Student: What is the target, and where is its site?

Tutor: It is a T9SS C-terminal target domain-containing protein from Chryseotalea sanaruensis, possibly just one domain of it. The site consists mostly of strands, with some adjoining loops. Every structure, and every gain, loss or lack of change we discuss, is computed rather than measured.

Student: Here is the target sequence: MTNARSLQITPDCDQFNVKVTVDQNNKVVLEVTGLKGKQLLHLVGNKGFAKQNISEEELNNLGKGSYVLIVIDQKGSENFCQKHVDFTIN

And here is the starting nanobody: QVQLQESGGGLVQPGGSLRLSCAASGLTGDVLQSSWYRQAPGKERELVATTNKSGSRTQYADSVKGRFTISRDNAKNTVSLQMNSLKPEDTAVYYCNLIAREDGGLQFYWGQGTQVTVSS

Numbering runs sequentially along each chain, and all mutations are in the nanobody. What does p.Gln33Arg in CDR1 do?

Tutor: It ranks lower than the start. Neither sequence has a reliably modelled position on the target, so contacts cannot explain the difference. The start remains the incumbent, our best design so far.

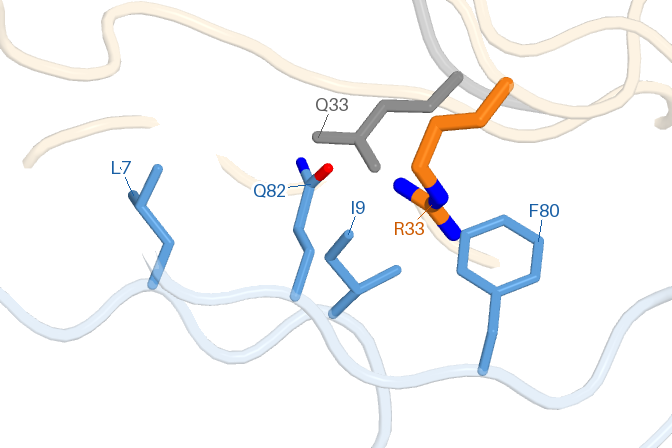
The site of p.Gln33Arg with target Leu7, Ile9, Phe80 and Gln82; close-ups show the old side chain in gray, the new in orange and target residues in blue. These views use one predicted model apiece and draw its polar contacts as dashes; the text follows the consensus of the predictions, so the two can differ.

Student: What about p.Leu32Val in CDR1 with p.Arg101Phe in CDR3?

Tutor: The pair is predicted to improve binding and becomes the incumbent. A defined pose emerges, with Val32 against target Glu78 and Phe80, and Phe101 against target Ser77. A compact branched side chain and an uncharged ring may suit this patch, though this mutant cannot separate their contributions.

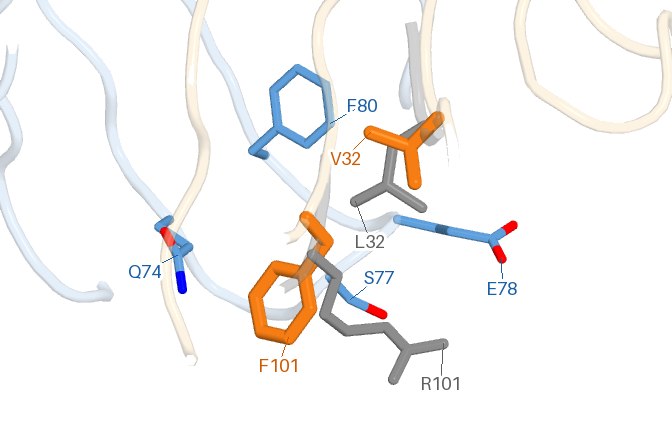
Mutations p.Leu32Val and p.Arg101Phe with target Gln74, Ser77, Glu78 and Phe80.

Student: And p.Gly105Trp in CDR3?

Tutor: It is predicted to be beneficial, and we keep it. Gly105 only grazes target Gln74, whereas Trp105 lies against target Lys38 and Leu40, probably burying nonpolar surface that glycine cannot reach. The nanobody also gains a Gly104 backbone hydrogen bond to target Gln74 and a Trp110 contact with target Ile70, while its Leu106 loses a backbone bond to target His42.

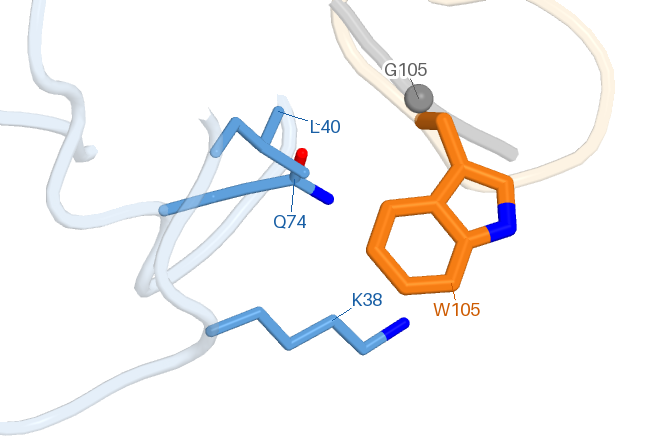
Mutation p.Gly105Trp with target Lys38, Leu40 and Gln74.

Student: How do p.Val32Thr, p.Phe101Tyr and p.Leu106Tyr fare together?

Tutor: They rank far lower, and the pose becomes uncertain. In the incumbent, Leu106 rests on target Gln74 and Phe80 and bonds to Gln74 through its backbone. Each mutation adds a hydroxyl to a nonpolar side chain at the interface, which could be costly to bury, but none can be singled out.

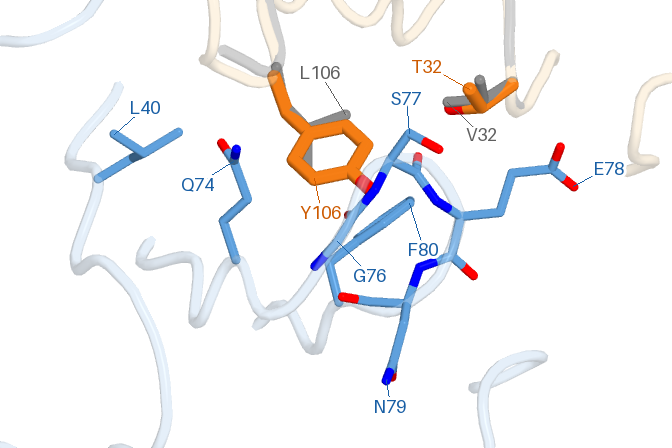
Mutations p.Leu106Tyr and p.Val32Thr, laid onto the earlier design's pose, with target Leu40, Gln74, Ser77, Glu78 and Phe80.

Student: What does p.Val32Leu do alone?

Tutor: This reversion is predicted to impair binding severely. Valine's contacts with target Glu78 and Phe80 give way to no dependable pose. Leucine is also hydrophobic, so I infer that shape matters here, with the shorter valine fitting better.

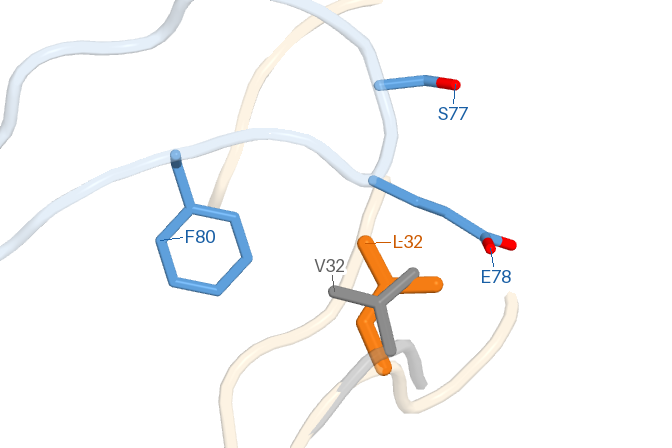
Mutation p.Val32Leu with target Ser77, Glu78 and Phe80.

Student: Take p.Arg57Ser in CDR2, with p.Gly104Tyr and p.Tyr109Phe in CDR3.

Tutor: That mutant ranks far below the incumbent and cannot be placed reliably. Beforehand, Arg57 just brushes target Ile9 and Pro11, and Tyr109 brushes target Gln52. Gly104 makes the backbone bond to target Gln74, and tyrosine might disfavor the loop shape it needs, but the other mutations could also be responsible.

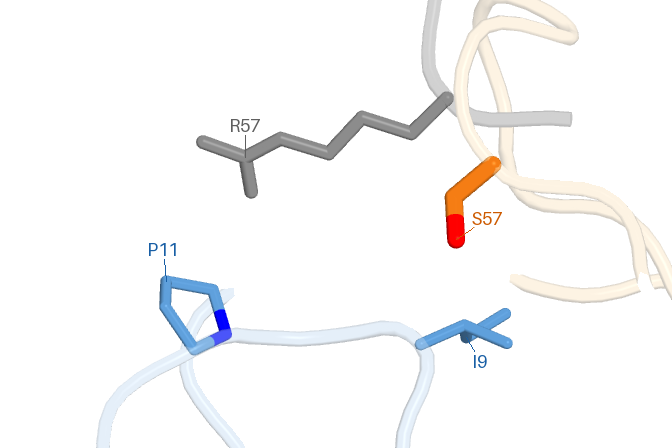
Mutation p.Arg57Ser with target Ile9 and Pro11.

Student: Suppose p.Val32Leu comes with p.Phe101Gly?

Tutor: The combination is predicted to be strongly deleterious, with no convincing pose. Glycine removes the ring that meets target Ser77, but Leu32 alone already causes a large drop, so we learn little about position 101.

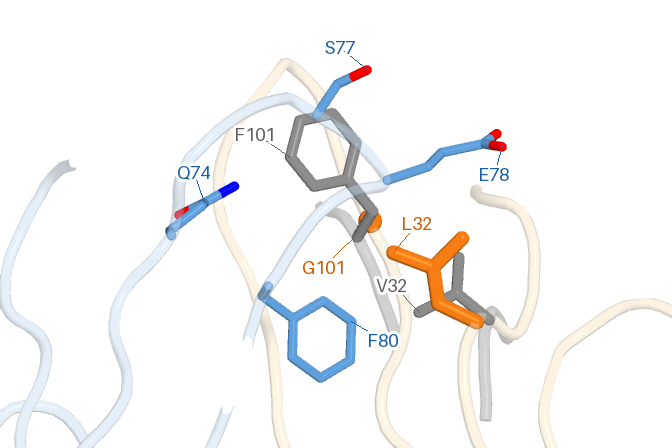
Mutations p.Val32Leu and p.Phe101Gly with target Gln74, Ser77, Glu78 and Phe80.

Student: What of p.Gln59Phe in CDR2, with p.Ile99Arg and p.Trp105Val in CDR3?

Tutor: They rank much lower and leave the pose unresolved. Phenylalanine cannot make Gln59's hydrogen bond to the backbone of target Gln8. Arginine puts a charge where Ile99 meets target Phe80, and valine offers target Lys38 and Leu40 less surface than tryptophan does. Any of these could contribute.

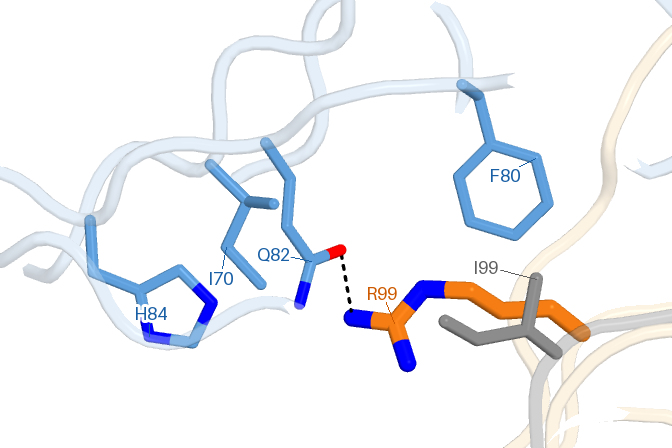
Mutation p.Ile99Arg with target Ile70, Phe80, Gln82 and His84.

Student: And p.Ile99Leu with p.Gln107Lys, both in CDR3?

Tutor: This mutant ranks higher and becomes the incumbent. Leu99 keeps the contact with target Phe80 and also reaches target Ile72, while Lys107 only skims target Gln52, where glutamine packed. Nanobody Glu44 loses its salt bridge to target Arg5, and Trp110 leaves target Ile70. The extra hydrophobic contact may help, but the contacts are mixed and neither mutation is isolated.

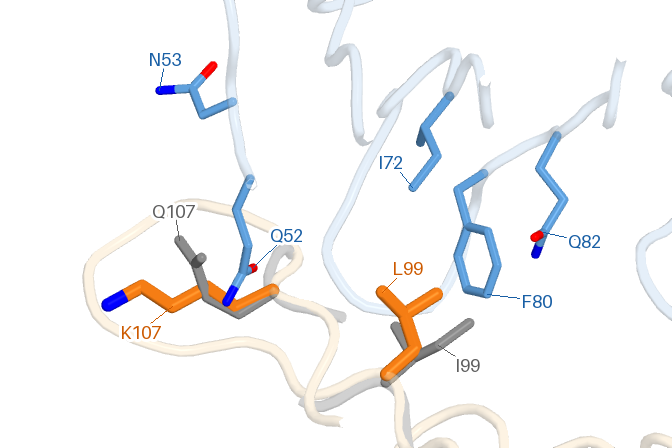
Mutations p.Ile99Leu and p.Gln107Lys with target Gln52, Asn53, Ile72, Phe80 and Gln82.

Student: How does p.Gln33Arg with p.Arg57Lys compare?

Tutor: It is predicted to impair binding greatly. Gln33 touches target Ile9 and hydrogen-bonds to target Gln82, whereas Arg33 trades both for target Phe80. Arg57 now packs against target Ile9 and Pro11, but Lys57 only grazes target Pro11 and Asp12. Nanobody Gln59 also leaves target Leu7, so this edge of the interface seems to loosen.

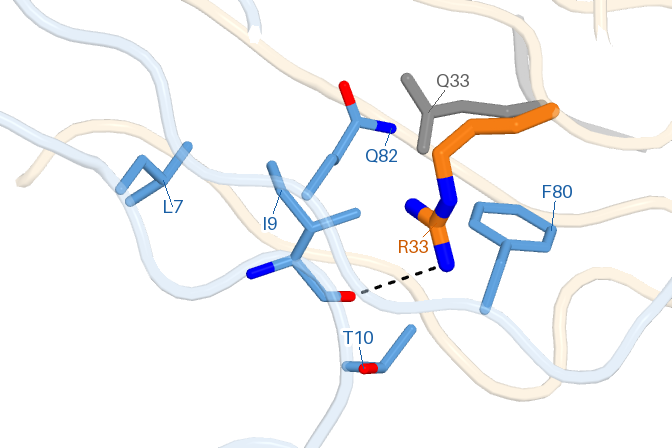
Mutation p.Gln33Arg with target Leu7, Ile9, Phe80 and Gln82.

Student: And p.Gln33Arg by itself on this incumbent?

Tutor: It ranks far lower, with no trustworthy pose to replace glutamine's contacts with target Ile9 and Gln82. So this mutation suffices for a large drop. A long, charged side chain probably suits this partly hydrophobic spot less well than a neutral amide.

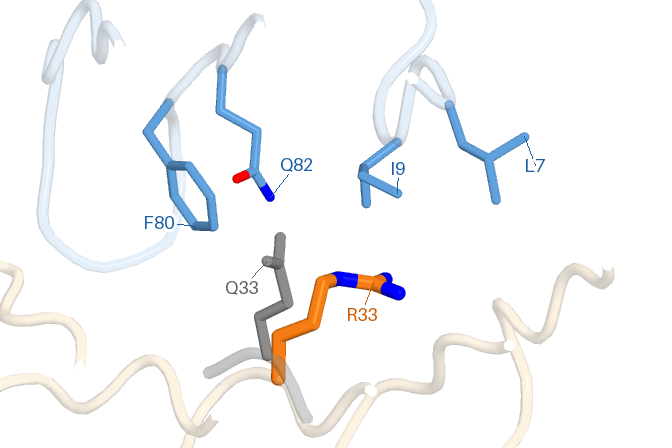
Mutation p.Gln33Arg with target Leu7, Ile9, Phe80 and Gln82.

Student: What if p.Gln33Arg and p.Arg57Lys are joined by p.Phe108Leu in CDR3?

Tutor: The trio is predicted to be deleterious. Arg33 again meets only target Phe80, Lys57 has no consistent contact, and nanobody Thr50 and Gln59 leave target Ile9 and Leu7, respectively. Leu108 keeps phenylalanine's contacts with target His42 and Ile70 and its backbone bond to target Gln52, but misses target Ile72. The drop is smaller than for the pair alone, suggesting that position 108 does not need a ring.

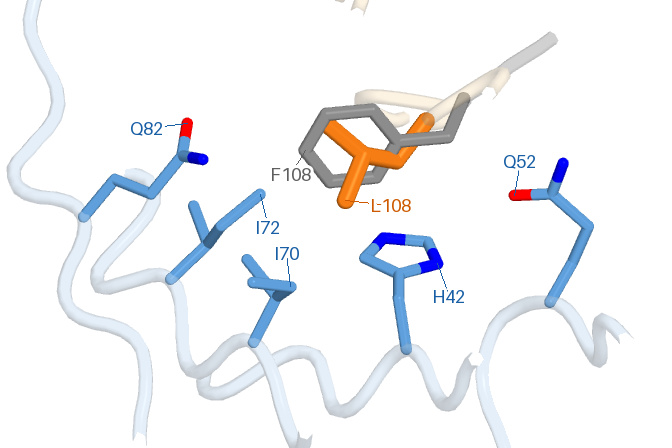
Mutation p.Phe108Leu with target His42, Gln52, Ile70 and Ile72.

Student: What about p.Val31Pro in CDR1, with p.Leu99Ile and p.Phe108Met?

Tutor: They are predicted to improve binding, and all three are carried forward. Position 31 makes no lasting contact either way. Ile99 and Met108 both give up target Ile72, but Ile99 keeps target Phe80, and Met108 keeps target His42, Ile70 and the backbone bond to Gln52.

Elsewhere, nanobody Gln33 gains target Phe80, Glu44 regains its salt bridge to target Arg5, and Trp110 returns to target Ile70, although Gln59 leaves target Leu7. Flexible methionine might let its neighbors settle, and proline might stiffen CDR1, but the credit belongs to the set.

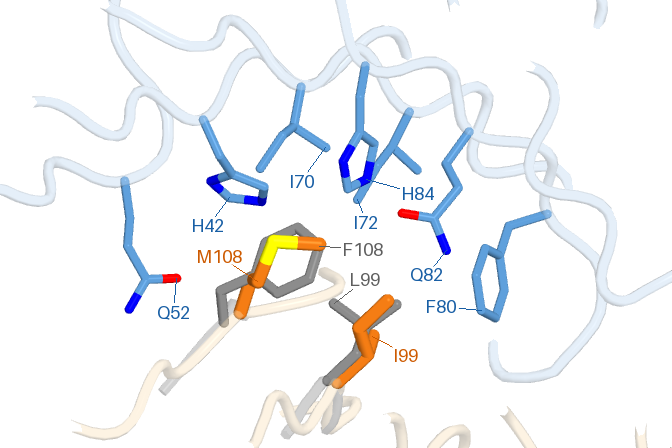
Mutations p.Phe108Met and p.Leu99Ile with target His42, Gln52, Ile70, Ile72 and Phe80.

Student: How do p.Gln33Arg, p.Ala100Leu and p.Met108Leu rank?

Tutor: Lower than the incumbent. Here Arg33 keeps all of glutamine's contacts and adds target Leu7, Leu108 matches methionine's, and position 100 in CDR3 stays without a regular partner. Trp105 shifts from target Gln52 and Asn53 toward target Lys38, while nanobody Tyr37 and Gly104 gain hydrogen bonds to target Gln82 and Lys38, respectively. The contacts do not explain the drop, and they show that arginine's drawback cannot simply be a lost bond to Gln82.

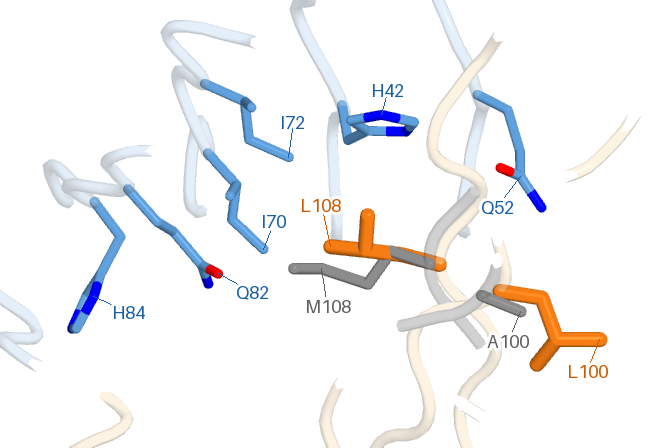
Mutations p.Met108Leu and p.Ala100Leu with target His42, Gln52, Ile70 and Ile72.

Student: And p.Gly29Ser in CDR1 with p.Arg57Lys?

Tutor: That pair is predicted to be roughly neutral, so the incumbent stays. Position 29 has no persistent target contact with either residue, and Lys57 lies against target Ile9 as arginine does, presumably because both have long carbon chains. Nanobody Trp110 loses target Ile70 with little apparent cost.

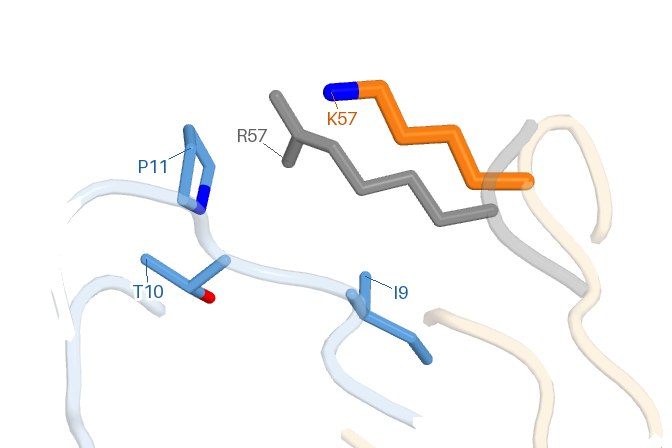
Mutation p.Arg57Lys with target Ile9, Thr10 and Pro11.

Student: What does p.Gln33Arg with p.Arg57Lys do in this background?

Tutor: It ranks lower. Arg33 retains target Phe80 and the bond to Gln82, but both mutated positions lose target Ile9. Trp105 leaves target Gln52 and Asn53, Leu106 loses a backbone bond to target His42 that the incumbent has, and nanobody Asp30 approaches the like-charged target Glu78. New contacts from nanobody Tyr37 and Glu44 apparently do not compensate. Since Lys57 is tolerated alongside Ser29, Arg33 is the likelier cause.

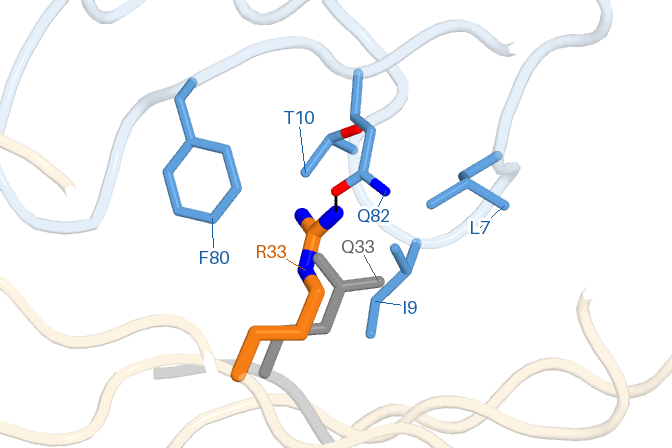
Mutation p.Gln33Arg with target Leu7, Ile9, Phe80 and Gln82.

Student: What about p.Lys53Arg in CDR2 with p.Phe101Ala?

Tutor: Together they are predicted to impair binding sharply. Arg53 preserves lysine's salt bridge to target Glu78, and Ala101 still touches target Ser77. However, Trp105 moves from target Gln52 and Asn53 toward Lys38, and Leu106 loses its bond to target His42, while nanobody Thr50 and Gly104 gain contacts. Removing the ring may unsettle CDR3, though a cost from Arg53 cannot be excluded.

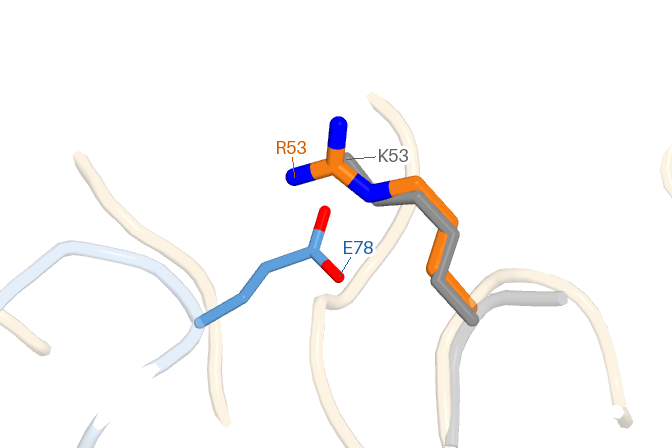
Mutation p.Lys53Arg with target Glu78.

Student: Which design is best overall?

Tutor: The incumbent carrying p.Val31Pro, p.Leu32Val, p.Arg101Phe, p.Gly105Trp, p.Gln107Lys and p.Phe108Met, with position 99 back at isoleucine. It ranks far above the start, and its interface is confidently predicted.

Its sequence is: QVQLQESGGGLVQPGGSLRLSCAASGLTGDPVQSSWYRQAPGKERELVATTNKSGSRTQYADSVKGRFTISRDNAKNTVSLQMNSLKPEDTAVYYCNLIAFEDGWLKMYWGQGTQVTVSS

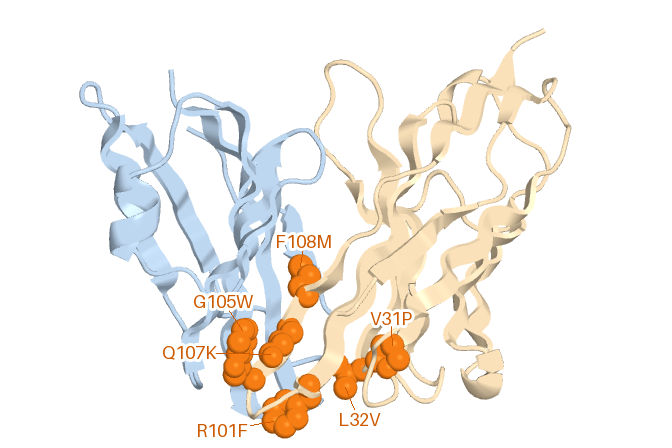
The whole final complex, with the target in pale blue, the nanobody in pale orange and side chains that differ from the start as orange spheres.

Student: So what does this target want from a binder?

Tutor: The predictions favor nonpolar side chains around target Phe80, supplied by Val32, Ile99 and Leu106. Single mutations give the clearest support to compact valine at 32, neutral glutamine at 33 beside target Ile9 and Gln82, and bulky tryptophan at 105, which ends up against target Leu40, His42, Gln52 and Asn53.

With less direct evidence, they favor phenylalanine at 101 by target Ser77 and a hydrophobic residue such as methionine at 108 by target His42 and Ile70. Backbone bonds from nanobody positions 104, 106 and 108 hold CDR3 to target Gln74, His42 and Gln52. In CDR2, Lys53 pairs with target Glu78, arginine or lysine at 57 meets target Ile9, and Gln59 bonds to the backbone of target Gln8. The framework takes part too, with Tyr37 and Leu47 on target Leu7, Glu44 paired with target Arg5, and Trp110 on target Val44 and Ile70.

The predictions argue most clearly against leucine at 32 and arginine at 33. Shrinking the rings at 101 or 105, putting a charge at 99, replacing Gly104 and adding hydroxyls to the nonpolar contacts also look unfavorable, though these appear only in combination with other mutations.